The target is UPF0248 protein HZB03_02475 from a Candidatus Woesearchaeota archaeon: MQPIRELLSKIMWDPNENPELYSIFYLDRIKNKLAEVTFEDIISISENFMLITHDDEQVDIPLHRVREVRCEGKLIWQRPKSEMD

The starting antibody Fv, numbered sequentially along each chain, is: VH: DVQLQESGPSLVKPSQTLSLTCSVTGDSMSSWSWSWIRKFPGNRLEYMGFVMKKGLTSYNPSLKSRISITRDTSKNQYYLDLNSVTTEDTATYYCANVFRAYWGQGTLVTVSA VL: DIVLTQSPATLSVTPGNSVSLSCRASQSILKVVHWYQQKSHESPRLLIKYASGLLSGIPSRFSGSGSGTDFTLSINSVETEDFGMYFCQQGFDANLTFGGGTKLEIK

Backbone model:
């Protein structure tokens, strides 16, 4: 399982990838639910965070909160249960 | 194919507002973000900021007090307003989508009394 | 701000020879660096994306490498059409920045 930071950066910037096919699911700790973000809403991906747009604001999401990445609906990356909060 | 074209004045007086338009053809503004970039005399490039398809903006901190980037999706256009210009704002201004590697032809704006 | 330092500022080369252009970042930017060519009176042209990803339509004599803070654009057997300015650009954070450029000129 490749590190999530490396996977997200590759999907976003590698010219052989199509970011439009992907969705990222992270834990919203306030709502205690998975939330979906697509790459068109990602501003940047840093070492430990992804900066996204949410409700017309910029929000930093810790990468350790990312639970799943899907390509065309198919699961391609999942955080191991042993690493979940 | 996507094409970007800058339009606006080529000469602006100090203390005025520089206003430019970017017209996008061949695709909608559905891509990630749409930017303004300028090239100073001496070949230095400076990223000015962007507007996202949902209207959220992000600006270069050095310009934040005097820059505004807006859009009109019905016209497939986005705009640059740079307030209180000085001669140091003389540059070639580009509209661009750096994510998709689309660039306009550039327009030289001279700030001179 | 993430500062990108390009060296050399000017590189004189005889066509047919190979060159390497350097871009160094003030902090790690992983592989999120892109290379542009800009000829006189033209808009920047993207050559390499994500450190080493050659864009479609760009000649294979161009290549990119590096990770972290040190990045290189290489041109194998420079052709006369390759002369001009070369810029690196980071997309690691939202405040995008460019290097100061390297001018590639005929020796």
């Amino acid at each position: 399982m490749q590190p999530i930071r490396e996977l997200l950066s590759k999907i976003m910037w590698d010219p052989n990838e199509n970011p439009e096919l992907y969705s990222i699911f992270y834990l919203d700790r306030i709502k205690n639910k998975l939330a979906e973000v697509t790459f068109e809403d990602i501003i940047s991906i840093s070492e430990n965070f992804m900066l996204i747009t949410h409700d017309d604001e910029q929000v930093d999401i810790p990468l350790h909160r990312v639970r799943e990445v899907r390509c065309e609906g198919k699961l391609i990356w999942q955080r191991p249960k042993s690493e979940m909060d | 194919d996507v094409q970007l074209q800058e339009s606006g004045p080529s000469l602006v007086k100090p203390s005025q507002t520089l206003s430019l338009t970017c017209s996008v053809t061949g695709d909608s503004m559905s891509s990630w973000s749409w930017s303004w970039i300028r090239k100073f005399p001496g070949n230095r490039l400076e990223y000015m900021g962007f507007v996202m398809k949902k209207g959220l903006t992000s600006y270069n901190p050095s310009l934040k007090s005097r820059i505004s980037i807006t859009r009109d999706t019905s016209k497939n256009q986005y705009y640059l307003d740079l307030n209180s210009v000085t001669t140091e704002d003389t540059a070639t201004y580009y509209c661009a989508n750096v994510f998709r590697a689309y660039w306009g032809q550039g327009t030289l704006v001279t700030v001179s009394a | 701000d993430i500062v990108l330092t390009q060296s050399p500022a000017t590189l004189s080369v005889t066509p047919g020879n190979s060159v390497s252009l350097s871009c160094r970042a003030s902090q790690s930017i992983l592989k999120v660096v892109h290379w542009y060519q800009q000829k006189s009176h033209e808009s920047p042209r993207l050559l390499i994306k994500y450190a080493s990803g050659l864009l479609s339509g760009i000649p294979s004599r161009f290549s990119g490498s590096g990770s972290g803070t040190d990045f290189t654009l290489s041109i194998n057997s420079v052709e006369t059409e390759d002369f001009g300015m070369y810029f690196c650009q980071q997309g690691f954070d939202a405040n995008l920045t460019f290097g100061g450029g390297t001018k590639l000129e005929i020796k």

All structures and binding effects here are computed, reflecting a model's judgement of each interface rather than any measurement.

## Mutant 1

What does light-chain K49A, in the framework, do to the starting design?

It is predicted to improve binding. The starting design has no reliable placement on the target, whereas the mutant docks with Ala49 just grazing target Trp13 and Pro15. A long, charged lysine may be awkward beside these nonpolar rings, where a methyl group fits easily. This mutant becomes the baseline.

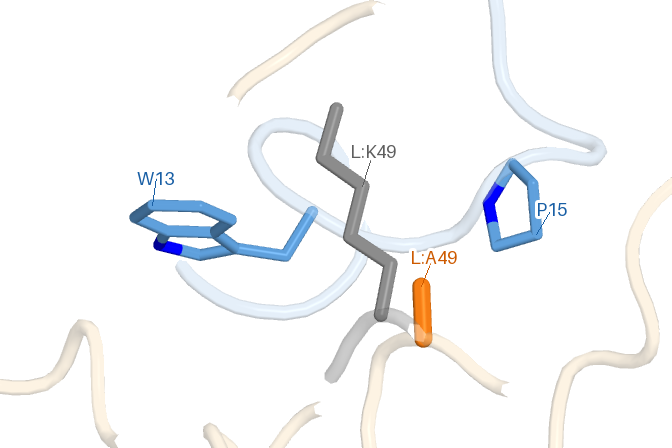
Light-chain K49A beside target Trp13 and Pro15, with the old side chain gray, the new one orange and target residues blue. These views use one predicted model apiece and draw its polar contacts as dashes; the description keeps to bonds found in a majority of the models.

## Mutant 2

How do heavy-chain F99L and light-chain A94L fare together?

The pair is expected to hurt. In the baseline, Phe99 in CDR-H3 lies against target Met12 and Trp13, and Ala94 in CDR-L3 brushes target Ile43 and Ser44. The mutant cannot be placed with confidence. Losing the aromatic ring or crowding position 94 could be responsible, and neither substitution is kept.

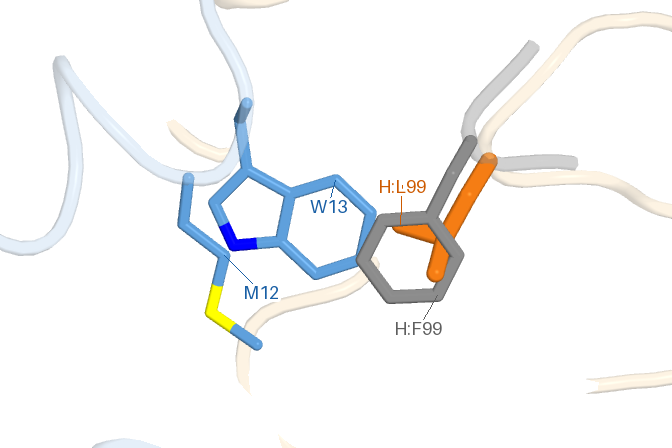
Heavy-chain F99L with target Met12 and Trp13.

## Mutant 3

What follows from heavy-chain R100Y with light-chain L30E?

The mutant is predicted to bind much more weakly, and the baseline stands. Arg100 in CDR-H3 lightly touches target Pro19, and Leu30 in CDR-L1 rests on target Arg5, but no dependable pose survives their replacement. Both substitutions make the binder more negative, which may matter, though their effects cannot be separated.

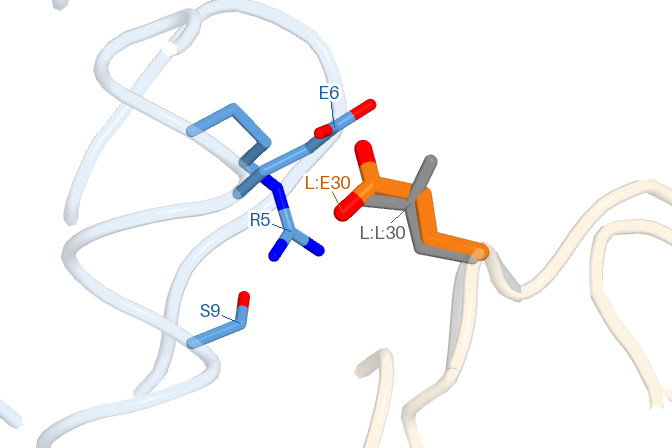
Light-chain L30E, laid onto the baseline's pose, with target Arg5, Glu6 and Ser9.

## Mutant 4

What happens with light-chain V32T and F92Y?

Predicted binding is about the same. In CDR-L1, Val32 packs against target Trp13, while the more polar Thr32 only skims Trp13 and Ser9. In CDR-L3, Phe92 contacts target Ser46, whereas Tyr92 leans on target Arg5 and forms a backbone hydrogen bond with it.

Light-chain Leu30 also reaches target Glu6, but heavy-chain Trp32 and Met52 lose target Phe39 and Asp41, respectively. Gains and losses may cancel, and the baseline is unchanged.

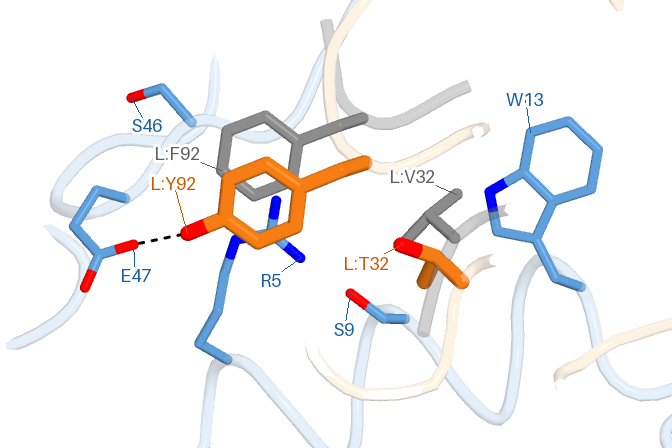
Light-chain F92Y and V32T with target Arg5, Ser9, Trp13, Ser46 and Glu47.

## Mutant 5

What is the effect of heavy-chain R100H alone?

It is predicted to impair binding severely, leaving no trustworthy pose. Arginine's faint contact with target Pro19 does not explain so large an effect. Its reach and positive charge may matter near target Glu17 and Glu20, and neither histidine nor the earlier tyrosine supplies both. Arg100 stays.

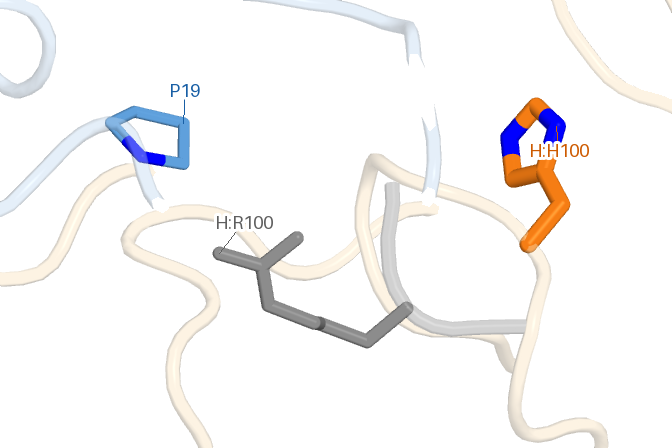
Heavy-chain R100H, laid onto the baseline's pose, with target Pro19.

## Mutant 6

How does heavy-chain T57Q, in CDR-H2, compare with the baseline?

It is expected to make little difference. Thr57 scarcely meets target Gln58, while Gln57 forms a backbone hydrogen bond with it. Light-chain Phe92 also gains a backbone hydrogen bond to target Arg5, so that bond does not require tyrosine. The added bonds bring no clear predicted benefit, and T57Q is dropped.

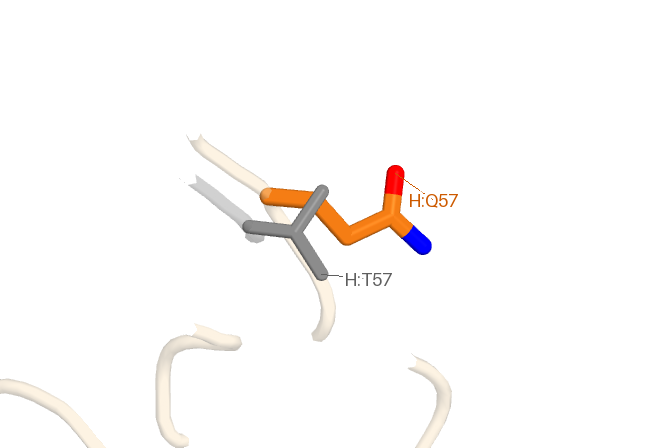
Heavy-chain T57Q, with no target residue close enough to be drawn.

## Mutant 7

What comes of pairing heavy-chain W32S with light-chain Y50H?

Much weaker binding is predicted. Trp32 in CDR-H1 spans target Met12, Pro19, Phe39 and Glu40, and Tyr50 in CDR-L2 sits against target Ser9. With both side chains made smaller, the model finds no convincing arrangement. Lost aromatic surface is a plausible cause, although neither substitution can be singled out. Both are discarded.

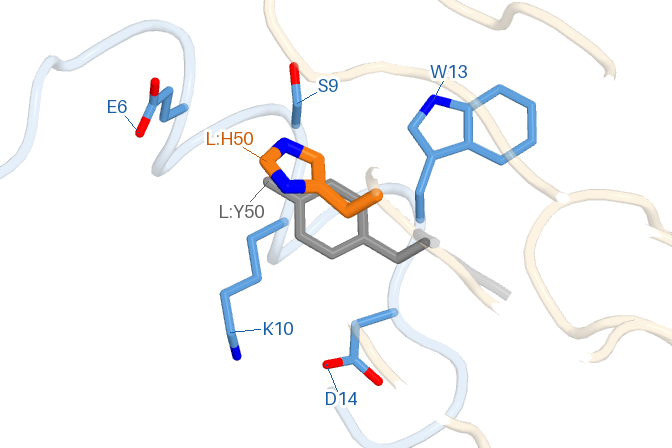
Light-chain Y50H with target Glu6, Ser9, Lys10, Trp13 and Asp14.

## Mutant 8

What do heavy-chain M52Y and L56I, both in CDR-H2, do?

Together they are expected to help. Met52 contacts only target Asp41, whereas Tyr52 also covers Ile43 and Thr53 and hydrogen-bonds to the backbone of Glu40. Ile56 keeps leucine's contact with target Ile43 and trades Thr53 for Gln58.

Heavy-chain Lys53 takes over the salt bridge to target Asp41 from Lys54, which now packs and forms a salt bridge with target Asp56. Heavy-chain Trp32 loses target Met12. Tyrosine's broad ring and hydroxyl offer a plausible explanation, but the credit belongs to the pair, and both enter the baseline.

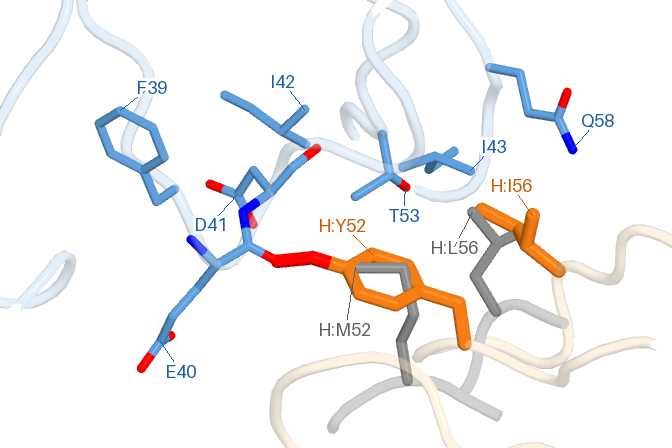
Heavy-chain M52Y and L56I with target Glu40, Asp41, Ile43, Thr53 and Gln58.

## Mutant 9

What does adding a hydroxyl through heavy-chain F99Y do?

The mutant is predicted to bind more tightly and becomes the baseline. Tyr99 lies against target Met12 and Trp13 just as phenylalanine does, and light-chain Leu30 picks up target Glu6. The contacts do not show why the hydroxyl matters. Taken with the leucine mutant, the result suggests that an aromatic ring suits this spot.

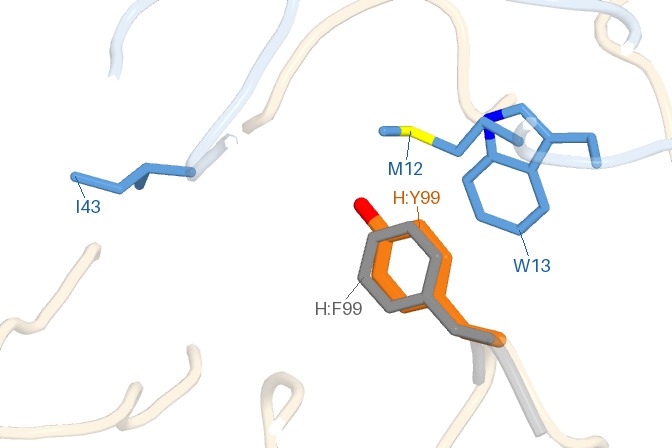
Heavy-chain F99Y with target Met12, Trp13 and Ile43.

## Mutant 10

How does light-chain Y50W fare?

This substitution is predicted to impair binding. Tyr50 now hydrogen-bonds to the backbone of target Glu6 and packs along Ser9, Lys10, Trp13 and Asp14. Trp50 touches Glu6, Ser9 and Lys10 but gives up the bond and the other contacts, while heavy-chain Ser31 loses target Glu40. Tyrosine's shape and hydroxyl seem to suit this helix in a way that tryptophan, and perhaps histidine, cannot match. Tyr50 remains.

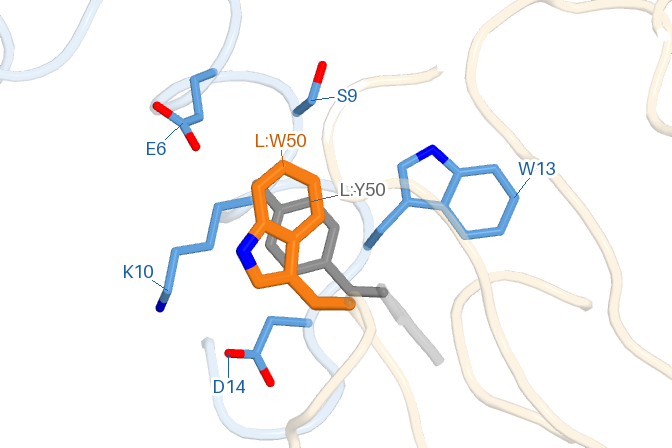
Light-chain Y50W with target Glu6, Ser9, Lys10, Trp13 and Asp14.

## Mutant 11

What is the combined effect of light-chain G53E, L54A, L55V and F92W?

They are expected to hurt badly, and none is retained. In CDR-L2, Gly53 and Leu54 graze target Pro15 while Leu55 packs against it. Phe92 contacts target Arg5 and Glu47, with a backbone hydrogen bond to Arg5. The mutant has no reliable pose. Added charge and smaller side chains around Pro15 could be the cause, as could extra bulk at position 92.

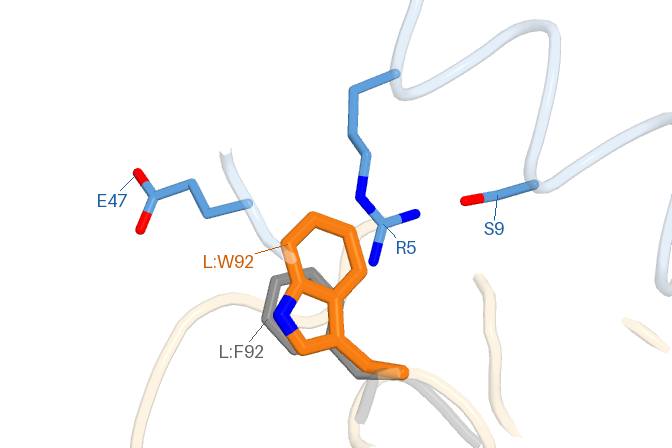
Light-chain F92W, laid onto the baseline's pose, with target Arg5, Ser9 and Glu47.

## Mutant 12

What happens with light-chain H34S, in CDR-L1?

It is predicted to improve binding and is carried forward. His34 presses against target Trp13, which Ser34 hardly reaches. Reduced contact does not itself explain a gain, but the smaller side chain may let the bulky tryptophan settle more comfortably among the surrounding binder residues.

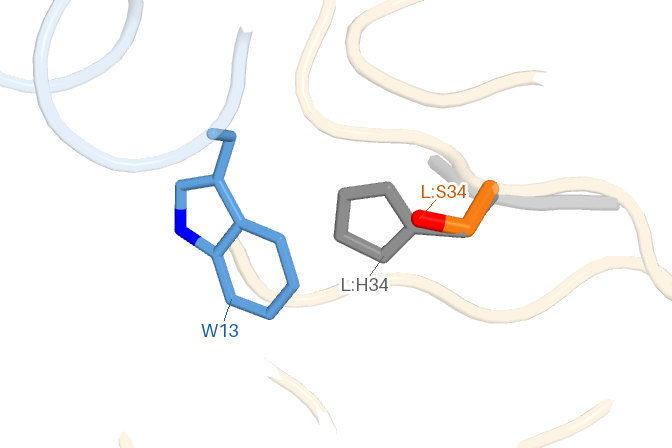
Light-chain H34S with target Trp13.

## Mutant 13

How does heavy-chain S30T, in CDR-H1, affect the design?

Essentially no change in binding is predicted. Neither serine nor threonine makes lasting contact with the target, so the extra methyl group probably has little to act on. Heavy-chain Trp32 gains contacts with target Met12 and Phe39 without a clear benefit. The baseline keeps Ser30.

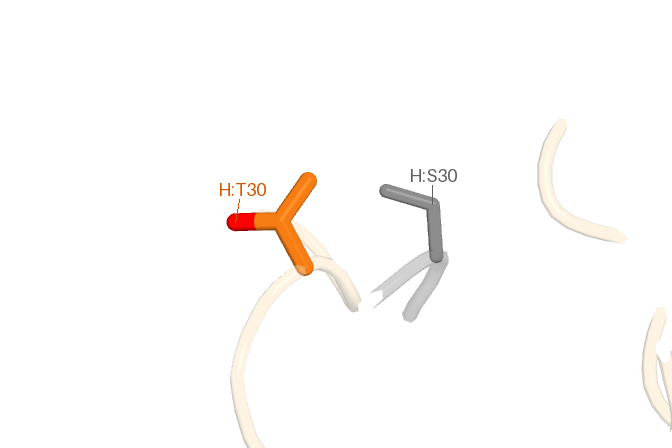
Heavy-chain S30T, with no target residue close enough to be drawn.

## Mutant 14

What does restoring lysine through light-chain A49K do?

The mutant is predicted to bind more weakly, so Ala49 stays. Alanine packs against target Pro15, while lysine contacts both Pro15 and Trp13, and heavy-chain Tyr52 gains a hydrogen bond to the backbone of target Ile42. Despite these additions, the result agrees with mutant 1: crowding or a partly buried charge probably makes lysine costly here.

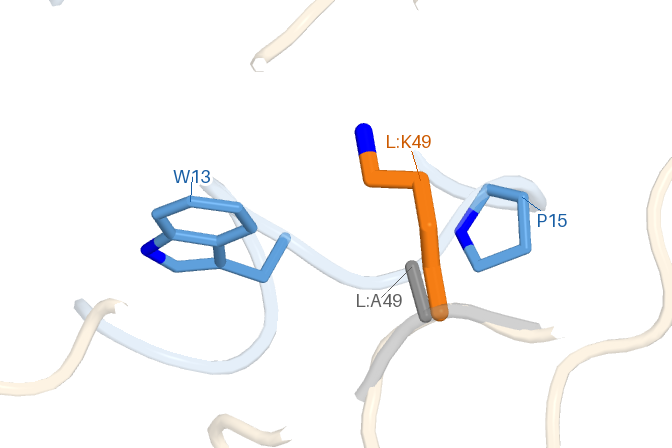
Light-chain A49K with target Trp13 and Pro15.

## Mutant 15

What follows from light-chain N95P, in CDR-L3?

It is expected to hurt and is set aside. Neither residue has a persistent target contact. Elsewhere, light-chain Leu30 loses target Arg5 and heavy-chain Tyr52 gains target Thr53. Proline restricts the backbone and may reshape the loop, but the contacts give no direct explanation.

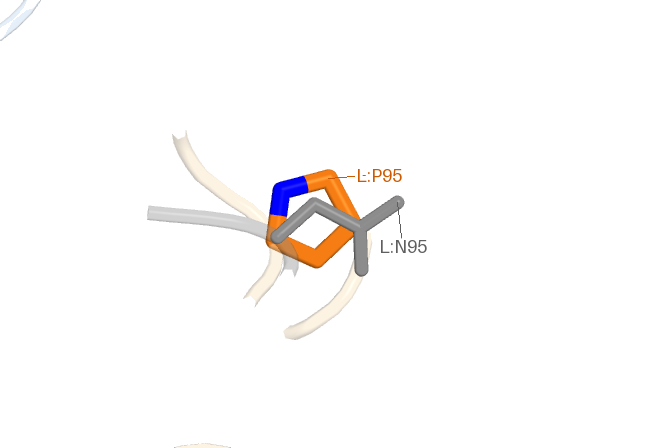
Light-chain N95P, with no target residue close enough to be drawn.

## Mutant 16

How do heavy-chain S30T and light-chain A49K behave together?

Weaker binding is predicted, and the baseline holds. Position 30 stays clear of the target, while Lys49 again adds target Trp13 to alanine's contact with Pro15. Since S30T alone is neutral and A49K alone is unfavorable, the lysine is the likely cause.

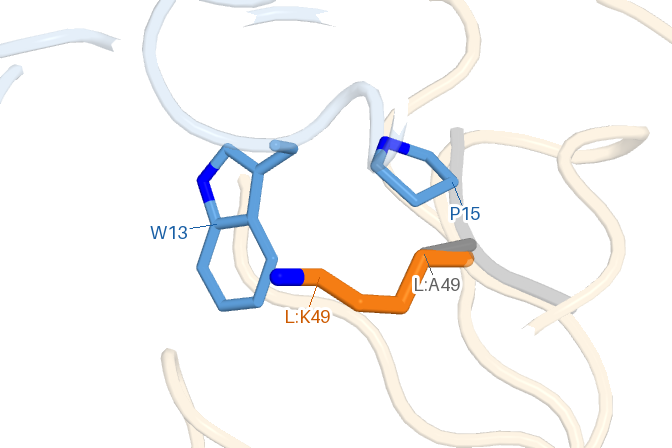
Light-chain A49K with target Trp13 and Pro15.

## Mutant 17

What results from heavy-chain M29S, S30T and Y52K with light-chain F92Y?

This mutant is predicted to bind more tightly and becomes the baseline. In CDR-H1, Ser29 hydrogen-bonds to target Glu20 and Thr30 brushes target Glu40, where their predecessors make no stable contact. Tyr52 bonds to the backbone of target Glu40 and packs against Ile43. Lys52 gives up that packing but bonds to the backbones of Phe39, Glu40 and Ile42, plausibly because its amino group suits the carbonyls at the end of this short helix. Light-chain Tyr92 preserves phenylalanine's interactions with target Arg5.

Heavy-chain Lys54 leaves target Asp56, packs against Glu40 and reclaims the Asp41 salt bridge from Lys53. Heavy-chain Ile56 gains target Thr53. Earlier neutral results involving S30T and F92Y point toward Ser29 or Lys52, but neither is tested alone.

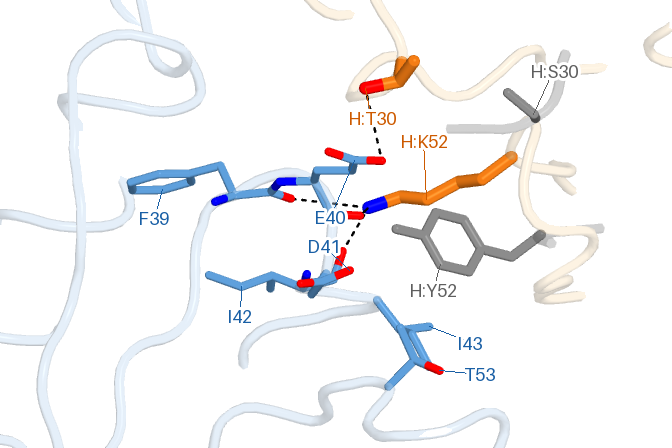
Heavy-chain Y52K and S30T with target Phe39, Glu40, Asp41, Ile42 and Ile43.

## Mutant 18

What does heavy-chain R100D do alongside light-chain A49K, L55M and L96Y?

The set is predicted to impair binding sharply and is not adopted. Arg100 hydrogen-bonds to the backbone of target Glu17, whereas Asp100 has no lasting contact. Lys49 again meets target Trp13 and Pro15, Met55 keeps leucine's contact with Pro15, and Tyr96 in CDR-L3 packs against Trp13, which Leu96 only grazes. Heavy-chain Trp32 gains target Glu40, but Ser29 loses its bond to target Glu20.

Reversing a charge near an acidic loop and restoring Lys49 are both plausible causes, though their shares are unknown.

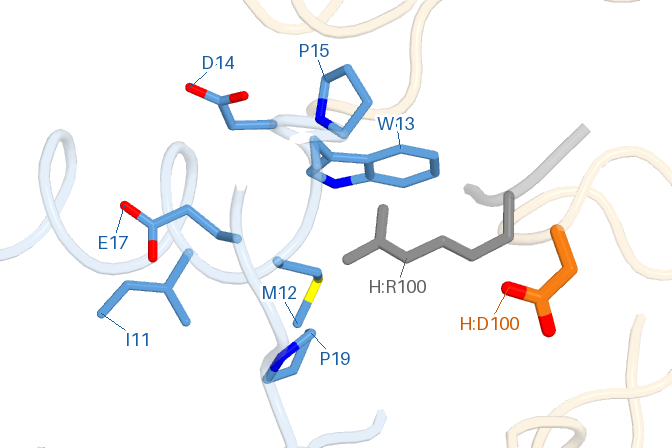
Heavy-chain R100D with target Trp13, Asp14, Pro15, Glu17 and Pro19.

## What the target wants

Mutant 17 is the best design overall, with a confidently modelled interface and far better predicted binding than the start. It carries heavy-chain M29S, S30T, M52K, L56I and F99Y, and light-chain H34S, K49A and F92Y.

Its sequence is: VH: DVQLQESGPSLVKPSQTLSLTCSVTGDSSTSWSWSWIRKFPGNRLEYMGFVKKKGITSYNPSLKSRISITRDTSKNQYYLDLNSVTTEDTATYYCANVYRAYWGQGTLVTVSA VL: DIVLTQSPATLSVTPGNSVSLSCRASQSILKVVSWYQQKSHESPRLLIAYASGLLSGIPSRFSGSGSGTDFTLSINSVETEDFGMYFCQQGYDANLTFGGGTKLEIK

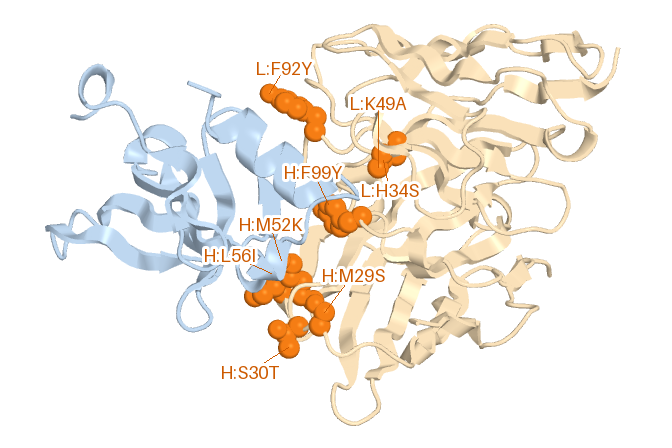
The final complex, with the target pale blue, the binder pale orange and side chains that differ from the start as orange spheres.

The predictions favor a close but uncrowded fit around target Trp13, provided by heavy-chain Val98 and Tyr99 and light-chain Val32, Tyr50 and Gln89. Tyrosine is preferred at heavy-chain 99, which also covers target Met12, and at light-chain 50, along target Ser9 and Lys10. Small residues are favored at light-chain 34 and 49, with Ala49 and Leu55 giving target Pro15 nonpolar partners. Either phenylalanine or tyrosine at light-chain 92 serves target Arg5.

Around the acidic patches, the models favor hydrogen-bond donors and positive charge on the heavy chain: Arg100 for the backbone of target Glu17, Ser29 for Glu20, Lys52 for the backbones of Phe39, Glu40 and Ile42, and Lys54 for Asp41. Heavy-chain Phe50 and Ile56 supply nonpolar cover for target Ile43.

The predictions argue against replacing heavy-chain Arg100, and against lysine at light-chain 49, tryptophan at light-chain 50 and proline at light-chain 95. Shrinking heavy-chain Trp32 or placing leucine at heavy-chain 99 also looks risky, though each is tried only alongside another substitution.